# Editing a minibinder against SarZ

The target is the HTH-type transcriptional regulator SarZ, from Bacillota.

Target sequence: MSLKLVDTNISQLVREVSRKMDTILFPISDEYNLTNMKYKVLQEINKKNTANIGEIGQALGIADGNISNMCKKLEKEGYLKRTRSIEDERIVTVTLTDKGIEAVKNVKDELEKKYKNCKEDLTDEELEQIIYSFVILNKHLDNLASFE

Starting binder: SKEMKKRYEKAYEEGLKKLKKLYKKLRKKGYSKKEAREEVRELHRILQAIYRFLSFYFNHVLGDDDEEQ

Co-folded model of the target and the binder:
């Protein structure tokens, strides 16, 4: 039986926000023949410069088998290279190729072109409220993790 | 600002570590892998939604200063 740590209404709101974010990204990533998930993988690798497959999966909430298959496909398409660790062959490191770097840059540039300095920008106060929600959530996670 | 960006990025990293801790706690309390994973998943989605929005906003609406990152 589930603990229901998160209210159903909150879960629905969170999913709605995520769908809206995907709707923003998809038209642009699709123009470069990338699914939203493939783009997110490439973007995450780009942020870290060098990362193992497990780290990418954890950051994106993707199971190890699924992220490994996605990276294999992206390597075949020329976006990244996979390298097995000499010390532990279960560890696979990924780096972007020039094609992968260019793809991330192109999608980022198009998103920036479309949305930079939108007239309906958040106020500084509104933005601080969103950031502070992270702080409150983190404090609550500490309470949940320590609760017996 | 760059300080705001550092704050939300740090909050996300800390949140992920705390979710890993919570998963282990639920398993120790006797919840199955499936039960522990389901409970943590919804909290993870909340963290991801906030992070995705802030990352989008700072990187694409406000734009980044190349000198900082």
């Amino acid at each position: 039986m589930s603990l229901k740590l998160v209210d159903t209404n909150i879960s629905q709101l969170v999913r709605e926000v995520s769908r809206k974010m995907d709707t923003i990204l998809f038209p642009i990533s699709d123009e470069y023949n990338l699914t939203n998930m493939k783009y997110k993988v490439l973007q995450e690798i780009n942020k870290k410069n060098t990362a193992n497959i497990g780290e990418i999966g954890q950051a994106l909430g993707i199971a190890d088998g699924n992220i490994s298959n996605m990276c294999k496909k992206l390597e075949k398409e020329g976006y990244l290279k996979r390298t097995r660790s000499i010390e532990d062959e279960r560890i696979v490191t990924v780096t972007l190729t020039d094609k992968g770097i260019e793809a991330v840059k192109n999608v980022k540039d198009e998103l920036e072109k479309k949305y930079k300095n939108c007239k309906e920008d958040l106020t500084d106060e509104e933005l601080e409220q969103i950031i502070y929600s992270f702080v409150i959530l983190n404090k609550h996670l500490d309470n949940l993790a320590s609760f017996e | 600002s760059k300080e705001m960006k550092k704050r939300y990025e740090k909050a996300y990293e800390e949140g992920l570590k705390k979710l890993k801790k919570l998963y282990k706690k639920l398993r120790k309390k006797g919840y199955s892998k499936k039960e522990a994973r389901e409970e943590v998943r919804e909290l993870h989605r909340i963290l991801q939604a906030i992070y995705r929005f802030l990352s989008f906003y700072f990187n694409h609406v406000l734009g980044d200063d190349d000198e900082e990152q």

All structures here, and the effect of every edit, are computed predictions rather than measurements.

## The central helical face

Step 1. One would expect the Y8L+Y12I+H44N+I46V variant to bind more weakly than its parent, the starting binder. In the parent, binder Y8 and Y12 rest on target F134, binder I46 meets target V6, V14 and L137, and binder H44 grazes the region around target A59. Smaller side chains may loosen this packing, but the variant cannot be placed reliably. The edits are dropped.

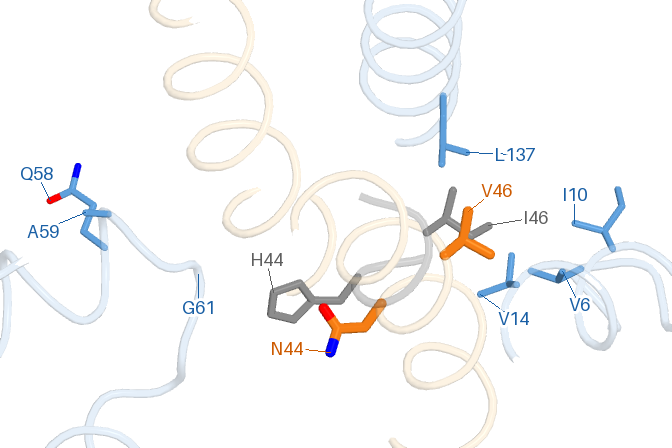
Binder I46V and H44N near target V6, V14, A59 and L137, with old side chains gray, new ones orange and target residues blue. Throughout, dashed lines are the polar contacts of just the one model drawn; the text goes by what most predictions agree on, which may be fewer bonds.

Step 2. Predicted affinity following L43F turns out higher. Binder L43 touches target V6 and L141; the phenylalanine keeps both and adds target L5, L137, H140 and L144. The ring probably fills a largely nonpolar hollow that leucine only partly occupies, outweighing small losses elsewhere, including a hydrogen bond from binder K18. This variant becomes the parent.

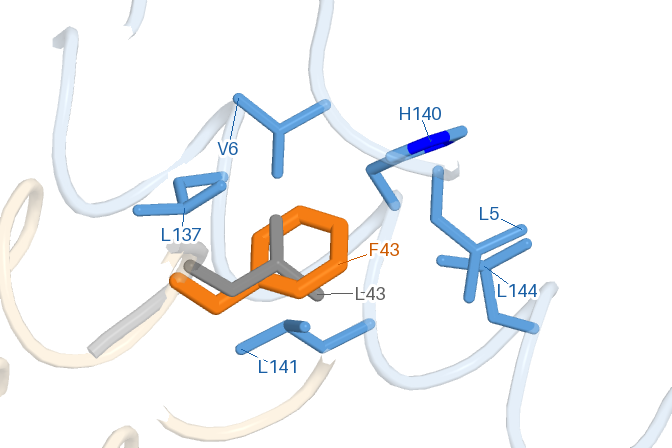
Binder L43F among target L5, V6, L137, H140, L141 and L144.

Step 3. L47S+I50V+F58G+V61D yields a binder predicted to grip far less firmly than the parent. Binder L47 and I50 cover target F134, F58 leans on target L127, and V61 makes only glancing contact. The variant has no dependable placement, but stripping nonpolar bulk and putting glycine in a helix are both plausible costs. The parent stays.

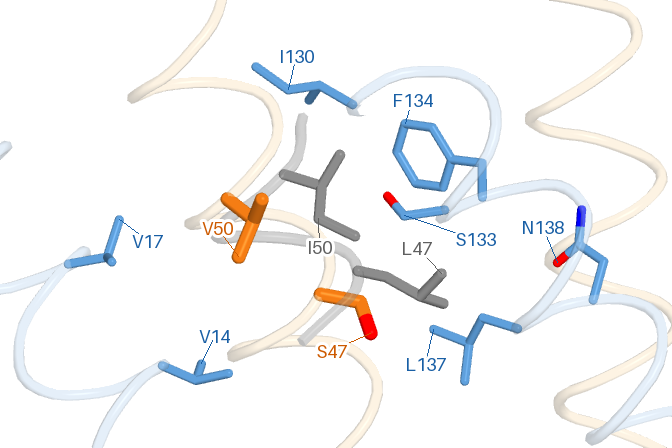
Binder I50V and L47S, laid onto the parent's pose, near target V14, F134 and L137.

## Charged contacts and their neighbours

Step 4. Swapping in Y8F+E42R+F56I+Y57W is expected to leave a far weaker binder. Binder E42 forms a salt bridge with target R15 and a hydrogen bond with target S11; arginine loses both and brings positive charge toward a positive neighbour. Binder I56 also gives up target I24, while F8 keeps its contacts and W57 trades a hydrogen bond for wider packing. The charge reversal is a likely contributor, though it is not tested alone. Nothing is kept.

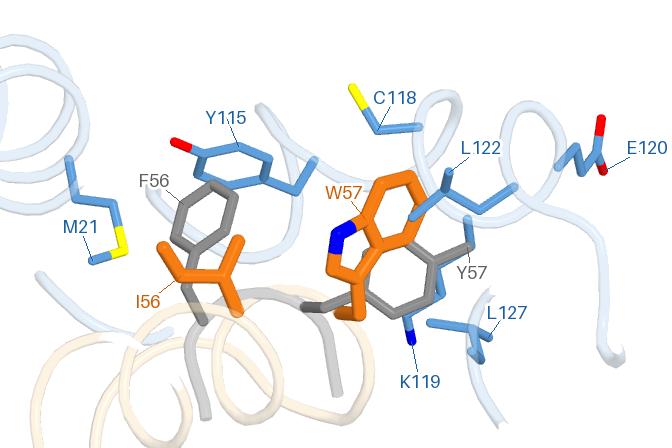
Binder Y57W and F56I beside target M21, Y115, L122 and L127.

Step 5. For R52E, the predicted verdict is a roughly equivalent binder. Binder R52 pairs with target D22 and contacts target S18 and M21, but sits near the like charge of target K40. Glutamate pairs with that lysine instead, so one electrostatic arrangement seems to substitute for another. The parent keeps R52.

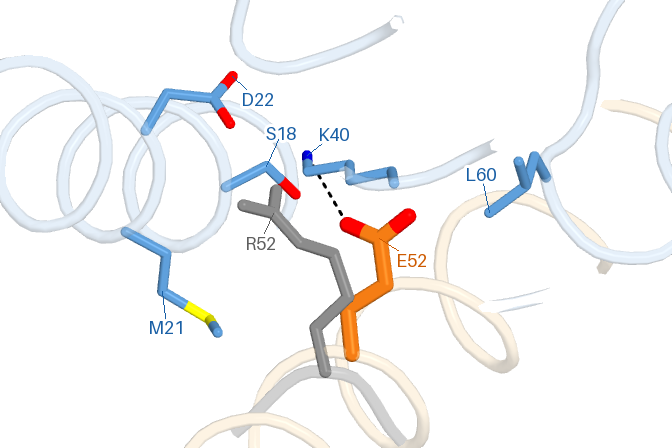
Binder R52E near target S18, M21, D22 and K40.

Step 6. One would expect K18W to bind far more weakly than the parent. Binder K18 lies along target N138 and L141 and ends in a salt bridge with target D142. Tryptophan cannot supply that charge and may be too bulky, although no reliable complex is available to distinguish these explanations. Lysine stays.

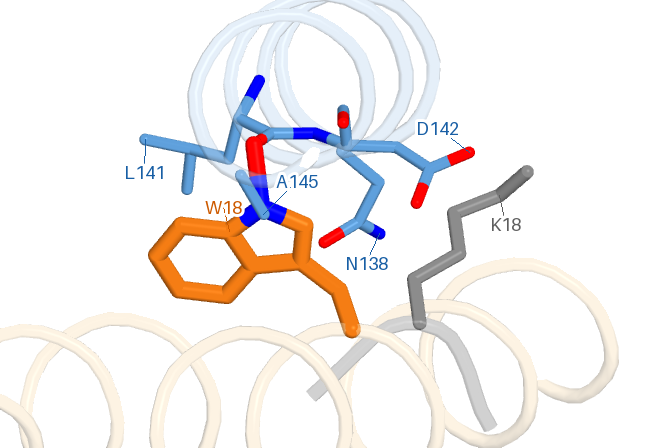
Binder K18W near target N138, L141, D142 and A145.

Step 7. Computed affinity following Y31W+E39K+F43Y+F58T comes out lower. Binder W31 and T58 lose hold of target L3 and L127, respectively. Binder K39 loses the hydrogen bond to the backbone of target L5, and Y43 stays in the hollow but no longer touches that leucine. Binder E42 also loses its polar partners, so the cost may be spread over several sites. The set is discarded.

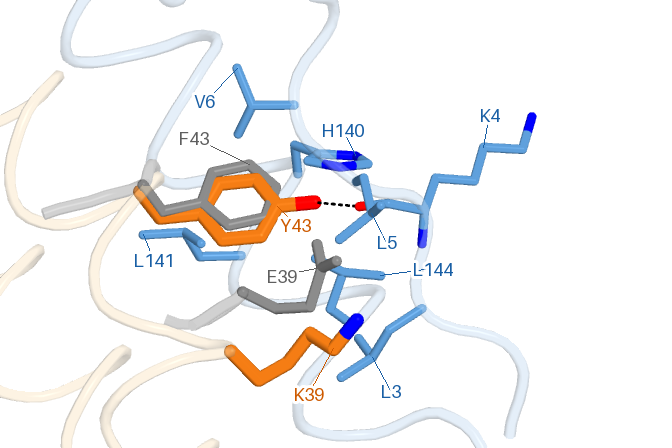
Binder F43Y and E39K near target L3, L5, V6 and L141.

Step 8. R7F+E42L+L54F+V61I yields a binder modelled as holding on far less firmly. The edits remove the charges that pair binder R7 with target E128 and binder E42 with target R15. They also enlarge binder L54, already nestled against target I130, I131 and F134, whereas binder V61 is peripheral. Lost salt bridges or crowding could be responsible, but the variant's placement is too uncertain to tell. The parent stands.

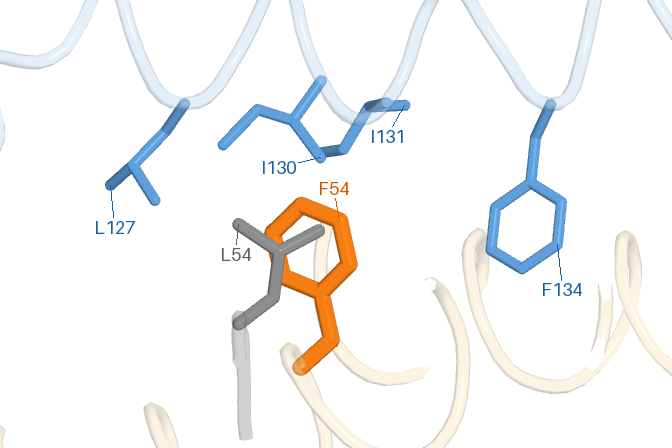
Binder L54F beside target L127, I130, I131 and F134.

## The flanks of the hydrophobic patch

Step 9. Swapping in Y57H is predicted to leave about as good a binder. Binder Y57 contacts target L122 and L127 and hydrogen-bonds to the backbone of the former. Histidine retains only target L127, suggesting that the other contacts add little. The edit is not adopted.

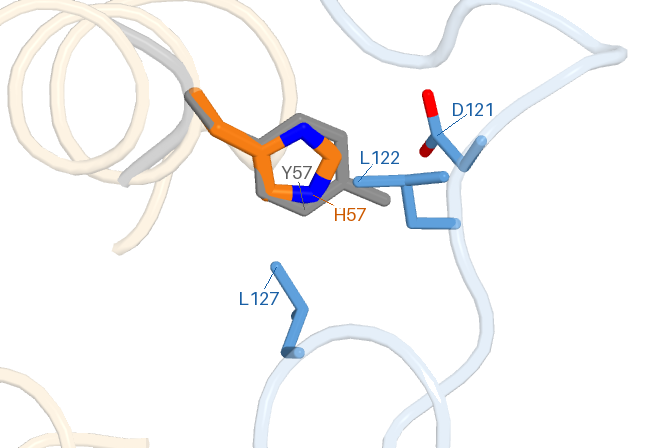
Binder Y57H near target D121, L122 and L127.

Step 10. The computed verdict on Y12F is a comparable binder. Removing the hydroxyl costs a hydrogen bond to the backbone of target A59, while the ring stays against target F134. That bond appears dispensable, perhaps because water can serve the same backbone group. The parent keeps Y12.

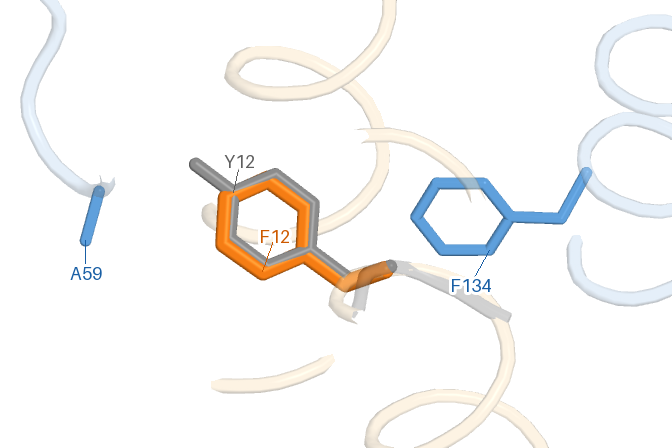
Binder Y12F with target A59 and F134.

Step 11. One would expect R52S to bind about as tightly as the parent. Serine gives up the salt bridge to target D22 and only brushes target M21, but it also removes the positive charge near target K40. With arginine, glutamate and serine all comparable, binder position 52 seems to make little net contribution. The parent is unchanged.

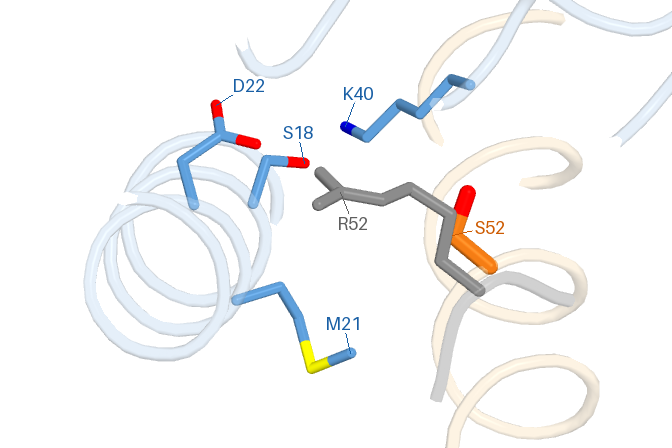
Binder R52S near target S18, M21, D22 and K40.

Step 12. Predicted affinity after A11L+Y12L+K20H+F56N is lower. Binder L11 gains target V135, L12 keeps target F134, and H20 loses only a marginal contact. Binder F56, however, lies against target M21, I24 and Y115, whereas asparagine merely skims the last. Losing this nonpolar cover is a plausible cause, though it is not isolated. The edits are dropped.

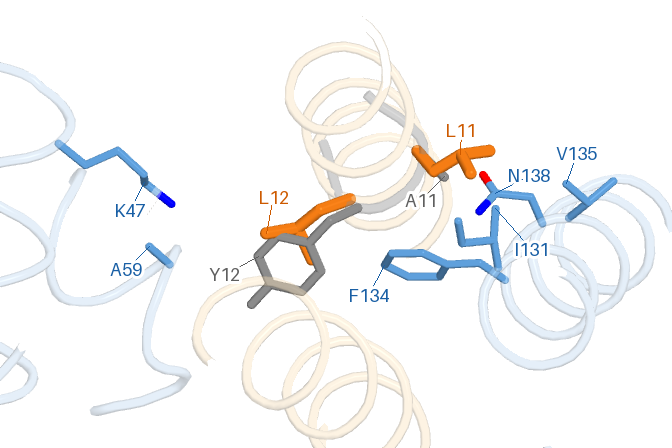
Binder A11L and Y12L near target A59, F134, V135 and N138.

Step 13. R7A+Y8K+K29M+Y31V yields a binder with a weaker predicted grip. Binder A7 cannot pair with target E128, and K8 exchanges packing on target I131 and F134 for a place near the like charge of target K47. Binder V31 scarcely reaches target L3. New packing between binder M29 and target F147 apparently fails to compensate, and the parent stays.

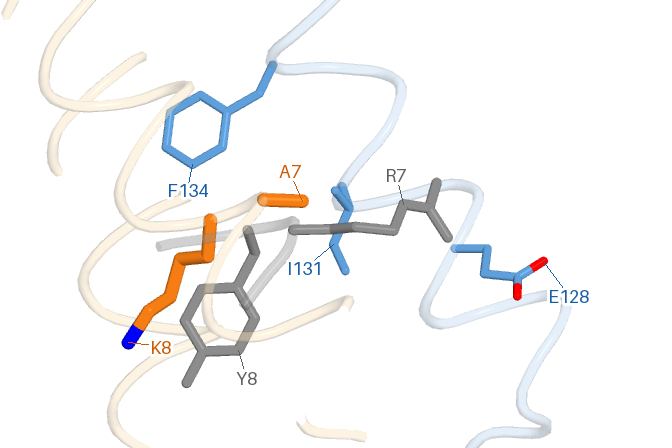
Binder Y8K and R7A near target E128, I131 and F134.

Step 14. Swapping in Y57I is expected to leave binding much the same. Like histidine, isoleucine keeps target L127 and lets go of target L122, so binder position 57 seems to need neither a ring nor a hydroxyl. The parent retains Y57.

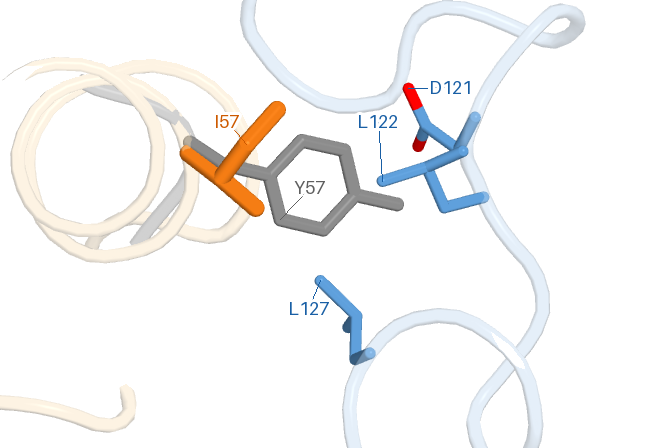
Binder Y57I near target D121, L122 and L127.

## The target's termini and the rim

Step 15. For K25H+Y31L+E39D+R41S, the modelled verdict is a roughly equivalent binder. The shorter binder D39 loses target K4 and L5, while H25 gains hydrogen bonds to the backbone of target L144, A145 and F147. Binder L31 still meets target L3, and binder position 41 has no lasting contact before or after. Gains and losses may cancel. The set is not carried forward.

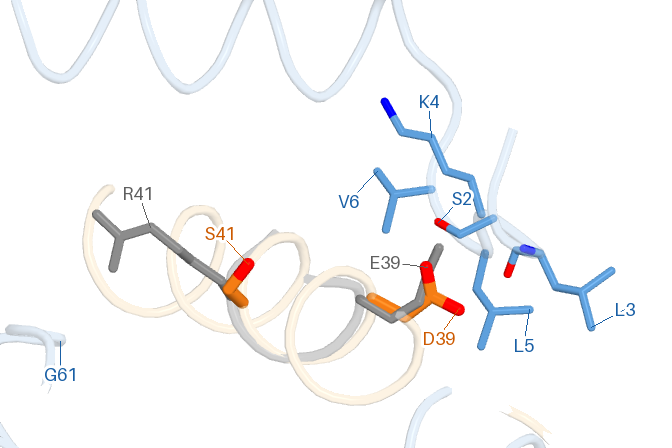
Binder E39D and R41S with target L3, K4, L5 and G61.

Step 16. One would expect A11Y+K29R+R41M+H60V to bind more tightly than the parent. Binder Y11 extends alanine's contact with target F134 to target I131 and V135. Binder R29 hydrogen-bonds to the backbone of target F147 and E148, where lysine hardly reaches. Binder M41 finds target G61, and V60 keeps target L111 while exchanging target K108 for E112. Wider coverage probably helps, but no single edit can be credited. All four enter the parent.

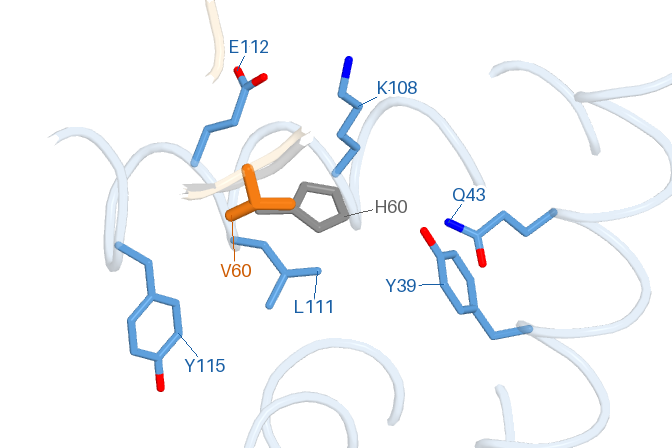
Binder H60V near target K108, L111, E112 and Y115.

Step 17. Predicted affinity following Y31H+E39R+F43L+L62R turns out lower. Returning to leucine at binder position 43 gives up target L137, H140 and L144, consistent with step 2. Binder H31 also loses target L3, R39 loses target K4 and L5, and R62 makes only faint contact. Both the hollow and the target's N-terminal segment seem less well held. The edits are dropped.

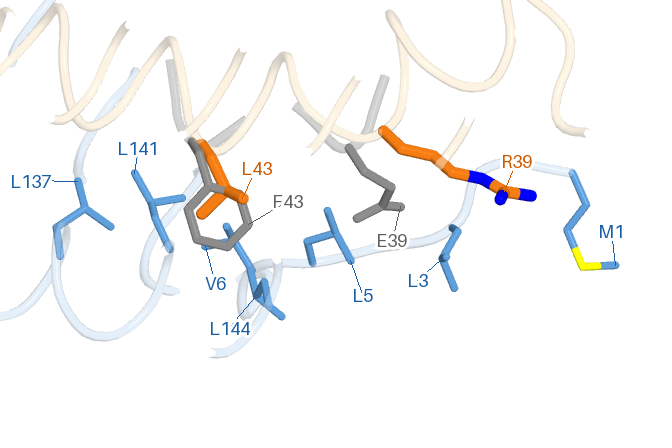
Binder F43L and E39R near target L3, L5, L137, L141 and L144.

## The whole interface

The best design comes from step 16 and carries A11Y+K29R+R41M+L43F+H60V. Its interface is confidently modelled, and it is predicted to bind far better than the start.

Final binder: SKEMKKRYEKYYEEGLKKLKKLYKKLRKRGYSKKEAREEVMEFHRILQAIYRFLSFYFNVVLGDDDEEQ

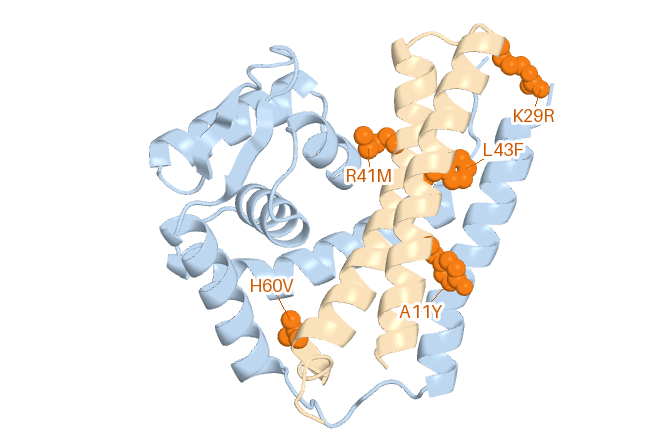
The final complex, with the target pale blue, the binder pale orange and side chains that differ from the start as orange spheres.

The predictions favor a broad nonpolar face. The clearest preference is phenylalanine over leucine at binder position 43, between the target's N-terminal segment and its last helix. Grouped edits suggest keeping hydrophobic bulk at binder positions 8, 46, 47, 50 and 54, around target F134 and L137, and a ring at binder position 56. Binder Y11, R29, M41 and V60 are favored as a set.

Around this face, the predictions favor complementary charges: binder K18 opposite target D142 and, less certainly, binder E42 opposite target R15 and binder R7 opposite target E128. Binder positions 52 and 57 tolerate the single edits tried, and binder Y12 can spare its hydroxyl. The changes to avoid, by these predictions, are trading those three paired charges for nonpolar or opposite ones, and replacing the main packing residues with small or polar side chains.